# Minibinder changes against ATP synthase subunit delta

The target was ATP synthase subunit delta from Crocinitomicaceae.

Target sequence: MKGTLVASRYATSLLELALENNLLDKVNEDMVELSAVCAESKDFADLLSNPIVHESKKIDIFKALFSDNMQTLSISFLELITKHSREGILPAIAASYTELYKKHNNIVDVVLTSAIELDAATKEKIISKIKTITTGKIELVEKIDPSIIGGFIINIEDKQIDSSVASKFSNLKNILLN

Starting binder: QASSSRKSIREKVREFFKLLREALRESGADSSEALEELLDLLVRAKSFEDFKELVKEYLRENQ

The two are predicted to dock like this:
């Protein structure tokens, strides 16, 4: 499954170090970029999991590729997890850090998926209702997905509201008002 | 995001593995030996741009 206990422990330690050094935001940028690299590059992901490549060489590669772009703390963290043979779960660690970072900064992710672009008045109504059930800064990402045919899907953190045209307003009303 | 003055890590990773594959293809040699050579060049390089120049020289010497 996702978010192993080990990944969470490393992410918590990194968050604590980033807090102490006033680097929360910059380390989050680094973790987002590392996660993107692992998702985009099979070769890089394979390198992380390759037991034939010695840990010292993996560390050399991290420093050579990333030192100009990342905080020294983030590079030292990559060294640490590699010395502990945990570089293979780097994507899980990075995801866990970003989740902790958003909770620390009281950031709530909302993804709004619709078949066609919604007008501003409709979006404002949806955002206003979301604010009645959650606190914090809402980060809205809008997606257009014609394959849902009609209606919209709202993802709030780890929850989903899926609505059809007629019955979906009833379901959304019940969730937002309760 | 880097659009003008600094390459993103995603761009650096893409170019590193592109150059690695090219070097392995052209050398026809043991892939483990060519990998070690390119990793050594990467470690010695002063910047990513310097790394790309070192790889070009490596490829010329092994043609």
């Amino acid at each position: 499954m996702k978010g192993t206990l080990v990944a969470s422990r490393y992410a918590t330690s990194l968050l604590e170090l980033a807090l102490e050094n006033n680097l929360l935001d910059k380390v989050n940028e680094d973790m987002v970029e590392l996660s993107a690299v692992c998702a985009e590059s099979k070769d890089f992901a394979d390198l992380l999991s390759n037991p034939i490549v010695h840990e010292s060489k993996k560390i050399d590669i991290f420093k050579a590729l990333f030192s100009d772009n990342m905080q020294t703390l983030s590079i030292s963290f990559l060294e640490l997890i590699t010395k502990h043979s945990r570089e293979g779960i780097l994507p899980a660690i990075a995801a866990s850090y970003t989740e902790l970072y958003k909770k620390h900064n009281n950031i709530v992710d909302v993804v709004l998926t619709s078949a066609i672009e919604l007008d501003a008045a409709t979006k404002e109504k949806i955002i206003s209702k979301i604010k009645t059930i959650t606190t914090g800064k809402i980060e809205l990402v809008e997606k257009i997905d014609p394959s849902i045919i009609g209606g919209f899907i709202i993802n709030i953190e780890d929850k989903q509201i899926d609505s059809s045209v007629a019955s979906k307003f009833s379901n959304l009303k019940n969730i937002l008002l309760n | 995001q880097a659009s003008s003055s600094r390459k993103s890590i995603r761009e650096k990773v893409r170019e590193f593995f592109k150059l690695l594959r090219e070097a392995l293809r052209e050398s026809g040699a043991d892939s483990s030996e060519a990998l070690e050579e390119l990793l050594d060049l990467l470690v010695r390089a002063k910047s990513f741009e310097d790394f790309k120049e070192l790889v070009k020289e490596y490829l010329r010497e092994n043609q």

All structures and outcomes below were computed, and none has been tested in an experiment.

## Helix 1 and the target surface around Asn69

Round 1 made Ile9Lys + Arg10Met + Arg14Lys in the binder's first helix. Ile9 had rested against target Glu33, Leu34, Val37, Phe66, Asn69 and Met70. Arg10 had formed a salt bridge with target Glu33 and lain along Ala36, Val37 and Glu40, while Arg14 had paired with target Glu40. The combination was predicted to be neutral, so the starting design remained the running best. The binder shifted on the target, and Lys9 reached only Asn69. Met10 kept the packing without the salt bridge, and Lys14 still paired with Glu40. The shift may have offset the losses, since binder Phe17 and Val43 picked up target Leu65 and Ile61, respectively.

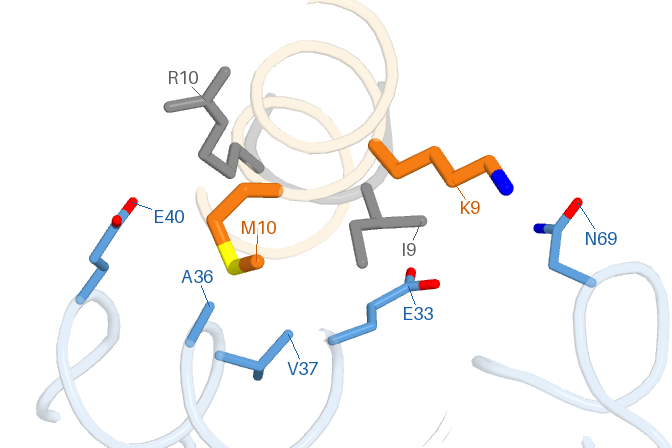
Ile9Lys and Arg10Met near target Glu33, Val37, Glu40 and Asn69, with the old binder laid onto the new pose, old side chains gray, new ones orange and target residues blue. Each close-up shows one of several predicted models, with close polar atoms joined by dashes; a bond that most other predictions lack is treated as absent in the text.

Round 2 tried Ile9Tyr alone, replacing the isoleucine that sat among target Leu34, Val37, Phe66 and Met70. It was predicted to impair binding and was dropped. The variant could not be placed reliably on the target. A long, rigid phenol side chain was perhaps too much for this site.

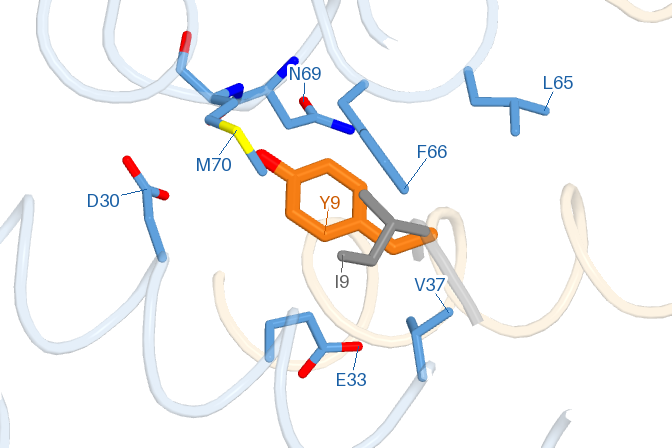
Ile9Tyr beside target Glu33, Val37, Phe66, Asn69 and Met70.

Round 3 combined Ile9His + Lys12Arg + Lys18Arg + Leu35Tyr. Ile9 had occupied the same largely nonpolar site, and Lys12 had hydrogen-bonded to target Asn69 and the backbone of Leu65. Binder Lys18 and Leu35 had made no consistent contact. This set was predicted to improve binding and became the running best. His9 hydrogen-bonded to the target's Leu65 backbone and leaned on Asn69, while Tyr35, in helix 2, reached target Val53. Arg12 only grazed target Ala64 and Leu65, as Arg18 did Asp43. The new hydrogen bond and the added nonpolar contact may both have helped, but no single change could be credited.

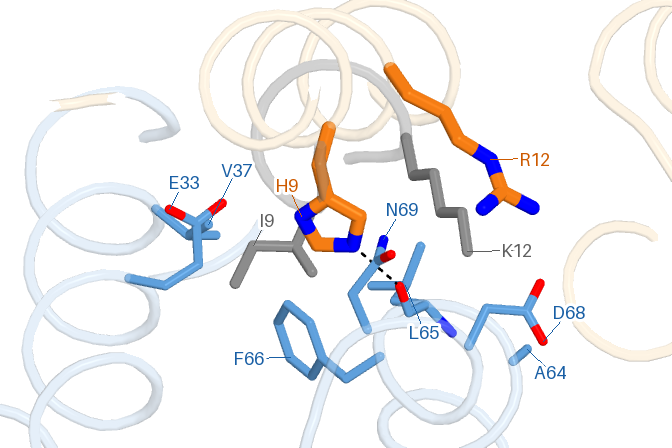
Ile9His and Lys12Arg with target Ala64, Leu65, Phe66 and Asn69.

## Helix 2 and the loop before it

In round 4, Glu36Leu replaced a helix 2 glutamate that had formed a salt bridge with target Lys57. The change was predicted to be beneficial and was carried forward. Leu36 settled against target Ile52 and Val53, and binder His9 gained contact with target Glu33. Covering those nonpolar loop residues was probably worth more than the ion pair, since water competes for exposed charges and binder Asp40 was also available to pair with Lys57.

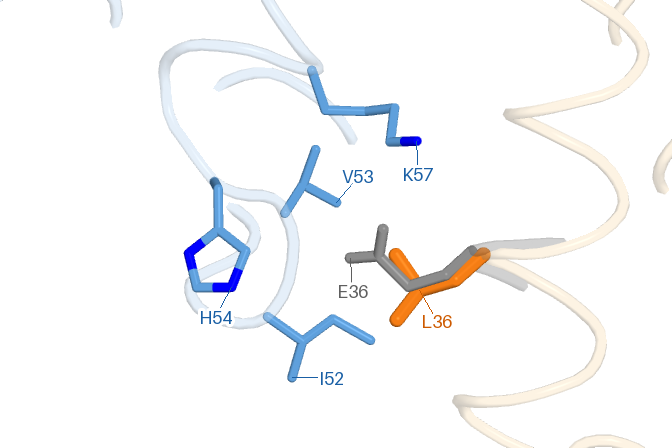
Glu36Leu next to target Ile52, Val53 and Lys57.

Round 5 brought His9Leu + Ser32Asp + Val43Ile. In the running best, His9 had touched target Glu33, Phe66, Asn69 and Met70. In helix 2, Ser32 had met target Ile52, and Val43 had met Asp60 and Ile61. Predicted binding improved, and all three changes were kept. Each new residue retained its predecessor's partners. In the binder's opening loop, Arg6 gained a hydrogen bond to the target's Asp68 backbone, and the Lys7 backbone bonded to target Asn69. Leucine and isoleucine may have filled their sites more snugly, though their contributions could not be separated from that of Asp32.

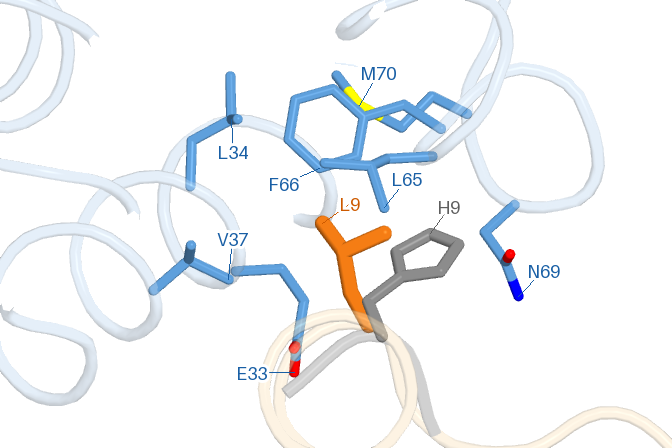
His9Leu among target Glu33, Phe66, Asn69 and Met70.

Round 6 tested Ala29Leu in the loop joining the binder's helices, where alanine had no lasting contact with the target. It was predicted to be strongly deleterious and was discarded. Leu29 did not engage the target either, but binder Leu39 lost target Leu47 and Val53, and Arg6 lost its bond to Asp68. Binder Val13 and Phe16 gained target Leu65 and Ile61, respectively. The larger side chain may have disturbed how the helices sat together, although the contacts alone did not explain so large an effect.

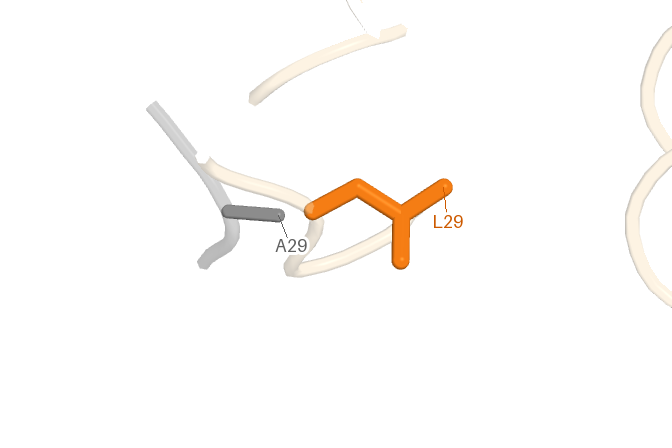
Ala29Leu, with no target residue close enough to be drawn.

## The contact faces of both helices

Round 7 made Phe16Lys + Phe17Gly + Tyr35His + Leu36Phe. Phe16 had lain against target Leu65, and Phe17 against Asp43 and Phe44. Tyr35 had only brushed target Leu47, Asn50, Ile52 and Val53, while Leu36 had contacted Ile52 and Lys57. Together the changes were predicted to impair binding severely, and none was retained. No dependable bound arrangement emerged. Trading two aromatic rings for a charge and a glycine could have stripped away nonpolar surface and loosened helix 1, but the helix 2 changes may also have contributed.

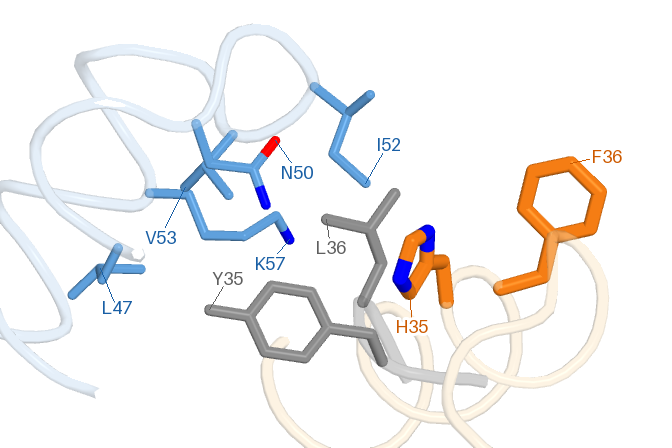
Leu36Phe and Tyr35His near target Leu47, Ile52, Val53 and Lys57, with the variant laid onto the earlier design's pose.

Round 8 isolated Phe17Trp, enlarging the ring that had contacted target Asp43 and Phe44. The prediction was neutral, and Phe17 stayed. Trp17 kept Asp43 and exchanged Phe44 for target Leu47 and Leu65, while binder Leu39 lost Leu47 and Val53. The site apparently had room for a larger aromatic, which redistributed the packing without a net gain.

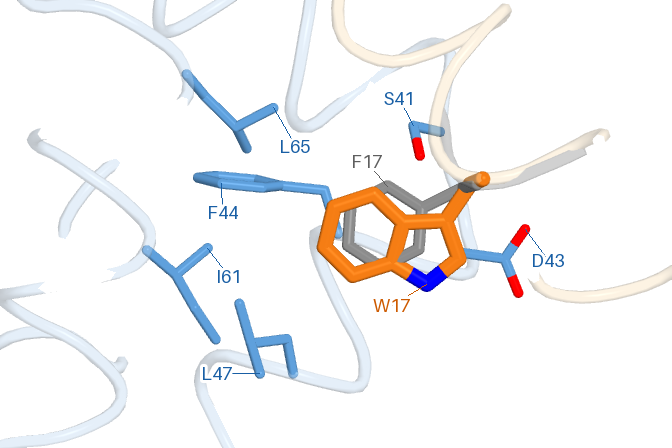
Phe17Trp with target Asp43, Phe44, Leu47 and Leu65.

In round 9 the changes were Arg6Thr + Arg10Lys + Asp32Met + Leu39Phe. Arg6 had bonded to the target's Asp68 backbone, and Arg10 had bridged target Glu33 and Glu40 while lying across Ala36 and Val37. Asp32 had touched target Ile52, and Leu39 had nestled among Leu47, Val53, Lys57 and Ile61. The set was predicted to be highly deleterious and was not kept. Its position on the target was uncertain. Lysine may have spanned the glutamates less well than arginine's broad guanidinium group, or phenylalanine may have crowded the Leu39 site.

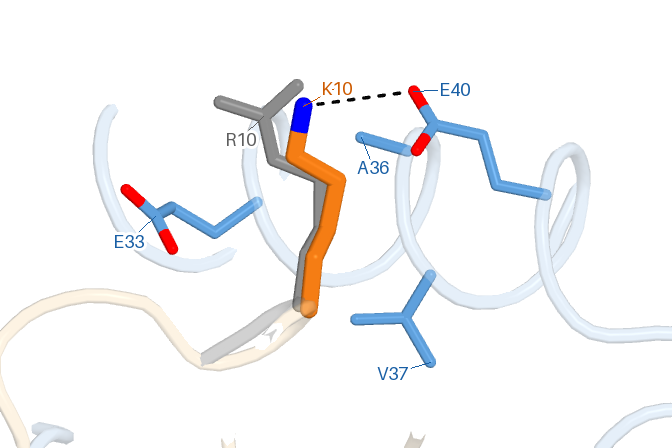
Arg10Lys beside target Glu33, Ala36, Val37 and Glu40.

Round 10 tried Arg10Phe + Arg21Ala + Asp32Ser + Leu39Asn. Arg10 and Arg21 had formed salt bridges, the former with target Glu33 and Glu40 and the latter with Asp43. Asp32 had met target Ile52, and Leu39 had filled the space by Leu47, Val53 and Ile61. Binding was predicted to be greatly impaired, leaving the running best unchanged. The modelled complex was too uncertain to read contacts from. Plausible causes were the removal of positive charge opposite an acidic surface and the placement of a polar amide among nonpolar side chains.

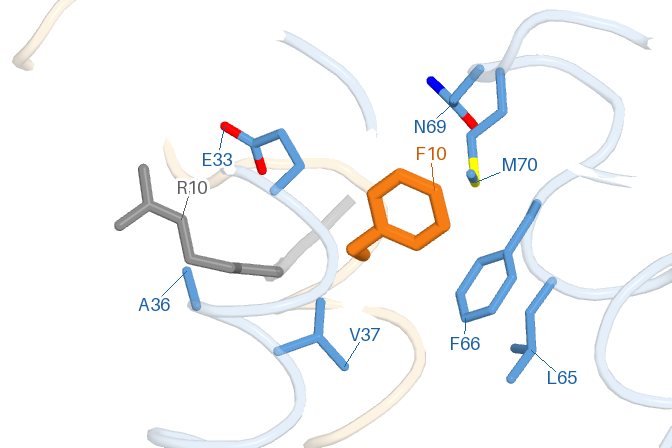
Arg10Phe near target Glu33, Ala36 and Val37, with the variant laid onto the earlier design's pose.

Round 11 combined Arg6His + Phe17Thr + Arg21Lys + Leu36Tyr. Arg6 had held the target's Asp68 backbone, Phe17 had covered target Asp43 and Phe44, Arg21 had paired with Asp43, and Leu36 had touched Ile52 and Lys57. This variant was predicted to be strongly deleterious and was set aside. His6 made no stable contact, and Thr17 hydrogen-bonded to target Ser41 and touched Asp43 but lost Phe44. Lys21 preserved the salt bridge, and Tyr36 met target Ile52 and Val53. Binder Asp32 also lost Ile52, and Leu39 lost Lys57. The new hydrogen bond may have been a poor exchange for an aromatic ring, though both helices had been disturbed.

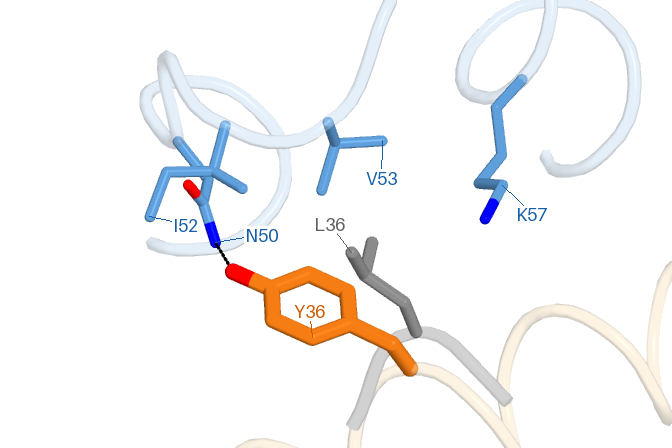
Leu36Tyr with target Asn50, Ile52, Val53 and Lys57.

Round 12 introduced Phe17Leu + Arg21Met + Leu39Tyr + Asp40Glu. Phe17 and Arg21 had shared target Asp43, with Phe17 also reaching Phe44. Leu39 had sat among target Leu47, Val53, Lys57 and Ile61, and Asp40 had paired with Lys57. The changes were predicted to impair binding sharply and were abandoned. No trustworthy placement was found. Tyrosine may have overfilled the Leu39 site, and methionine could not replace the charge of Arg21, but neither effect was tested alone.

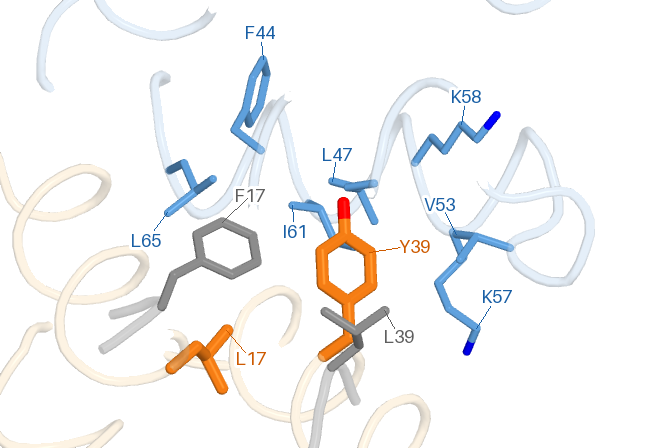
Leu39Tyr and Phe17Leu near target Phe44, Leu47, Val53 and Ile61, with the variant laid onto the earlier design's pose.

Round 13 made Leu9Ile + Phe16Tyr + Tyr35Ala + Leu36Val. Leu9 had contacted target Glu33, Phe66, Asn69 and Met70, and Phe16 had contacted Leu65. Tyr35 had skimmed the target around Ile52, and Leu36 had touched Ile52 and Lys57. The outcome was predicted to be very deleterious, so the running best stood. Ile9 exchanged target Met70 for Val37, and Tyr16 kept Leu65. Ala35 was out of contact, Val36 reached only Lys57, and binder Leu39 lost target Leu47 and Val53. Shrinking two neighbouring side chains probably weakened the hold of helix 2, although the helix 1 changes could not be ruled out.

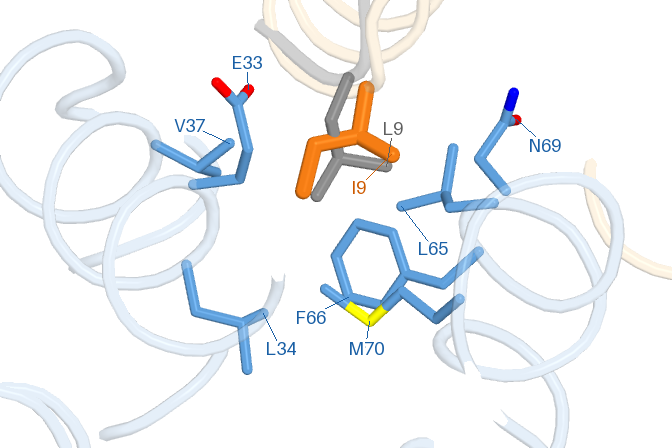
Leu9Ile among target Glu33, Val37, Phe66, Asn69 and Met70.

## Helix 1 and its flanking loops

Round 14 tested Arg12Gly. The arginine had lain against target Leu65 and hydrogen-bonded to the backbones of Ala64 and Leu65. The change was predicted to impair binding and was not adopted. Gly12 had no steady partner, and the bonds from binder Arg6 and Lys7 to target Asp68 and Asn69 disappeared. Either the missing contacts or glycine's flexibility could have been responsible.

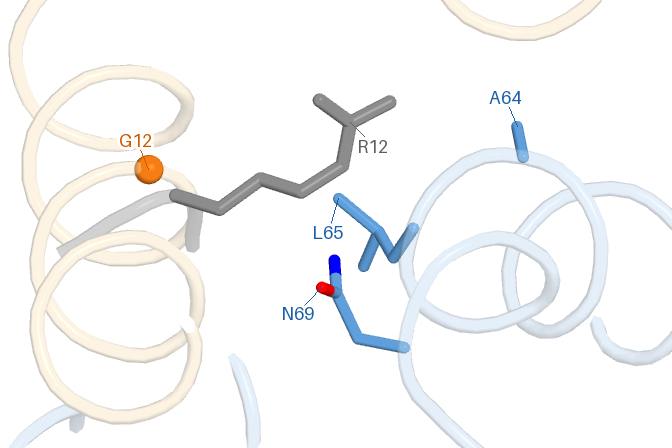
Arg12Gly opposite target Ala64, Leu65 and Asn69.

Round 15 replaced the same arginine, with its bonds to target Ala64 and Leu65, through Arg12Ala. This was predicted to be neutral, and Arg12 remained in the running best. Alanine lost the same contacts as glycine had, including those of the opening loop, but binder Arg6 now paired with target Asp30 and touched Glu33. The arginine's hydrogen bonds therefore seemed dispensable. Alanine probably fared better than glycine because it supports a helix, perhaps helped by the repositioned Arg6.

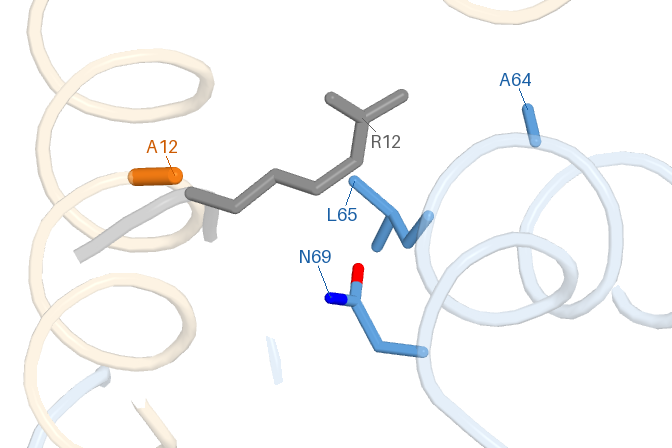
Arg12Ala opposite target Ala64, Leu65 and Asn69.

Round 16 combined Arg6Gly + Ser27Thr + Ala29Leu. Arg6 had bonded to the target's Asp68 backbone, whereas Ser27, late in helix 1, and Ala29 had made no regular contact. The set was predicted to be deleterious and was dropped. None of the new residues engaged the target. Binder Leu39 lost target Leu47 and Val53, and Leu42 lost Leu65. Leu29 may again have unsettled helix 2, but the contacts did not show why the penalty was smaller than with Ala29Leu alone.

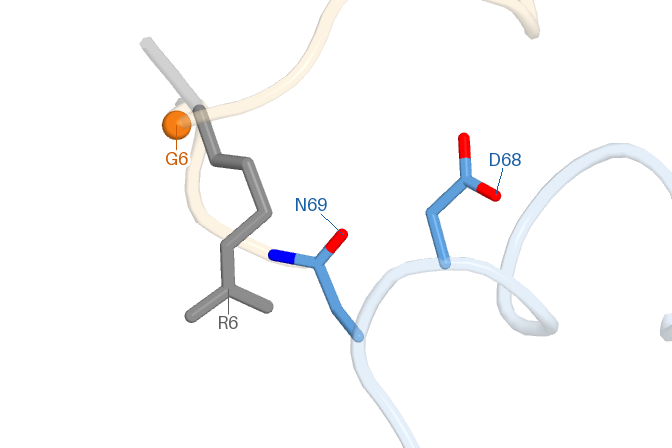
Arg6Gly near target Asp68 and Asn69.

Round 17 made Val13Glu, at a helix 1 position that had rested on target Val37 and Phe66. It was predicted to impair binding severely and was rejected. The variant had no well-defined position on the target. A carboxylate would likely have been costly to bury against these nonpolar residues, on a face that was already acidic.

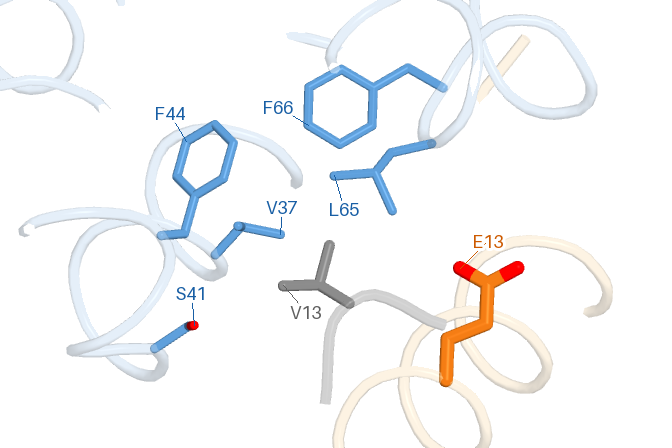
Val13Glu near target Val37, Phe44 and Phe66, with the variant laid onto the earlier design's pose.

## The whole interface

The best design overall came from round 5 and was predicted to bind far better than the start, with a confidently modelled interface. It carried Ile9Leu + Lys12Arg + Lys18Arg + Ser32Asp + Leu35Tyr + Glu36Leu + Val43Ile.

Final binder: QASSSRKSLRERVREFFRLLREALRESGADSDEAYLELLDLLIRAKSFEDFKELVKEYLRENQ

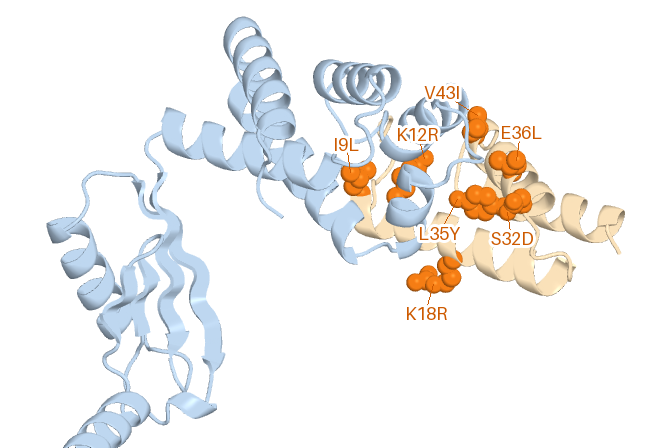
The final complex, with the target pale blue, the binder pale orange and side chains that differ from the start as orange spheres.

On helix 1, the predictions favored a medium-sized side chain such as Leu9 by target Phe66 and Met70, a nonpolar Val13 against Val37 and Phe66, and aromatic rings at binder positions 16 and 17 over Leu65 and Phe44. Binder Arg10, Arg14 and Arg21 complemented target Glu33, Glu40 and Asp43, although none was tested alone. Position 12 accepted either arginine or alanine.

On helix 2, the clearest predicted gain came from leucine in place of glutamate at position 36, facing the target's Ile52 loop. Binder Leu39, Leu42 and Ile43 extended that nonpolar surface across target Leu47, Val53, Ile61 and Leu65, while Asp40 paired with Lys57.

The predictions argued against tyrosine at binder position 9, glycine at 12, glutamate at 13 and leucine at 29. With less certainty, because these came only in combinations, they also disfavored losing the ring at 17, shrinking the side chains at 35 and 36, and replacing Leu39 with an aromatic or polar residue.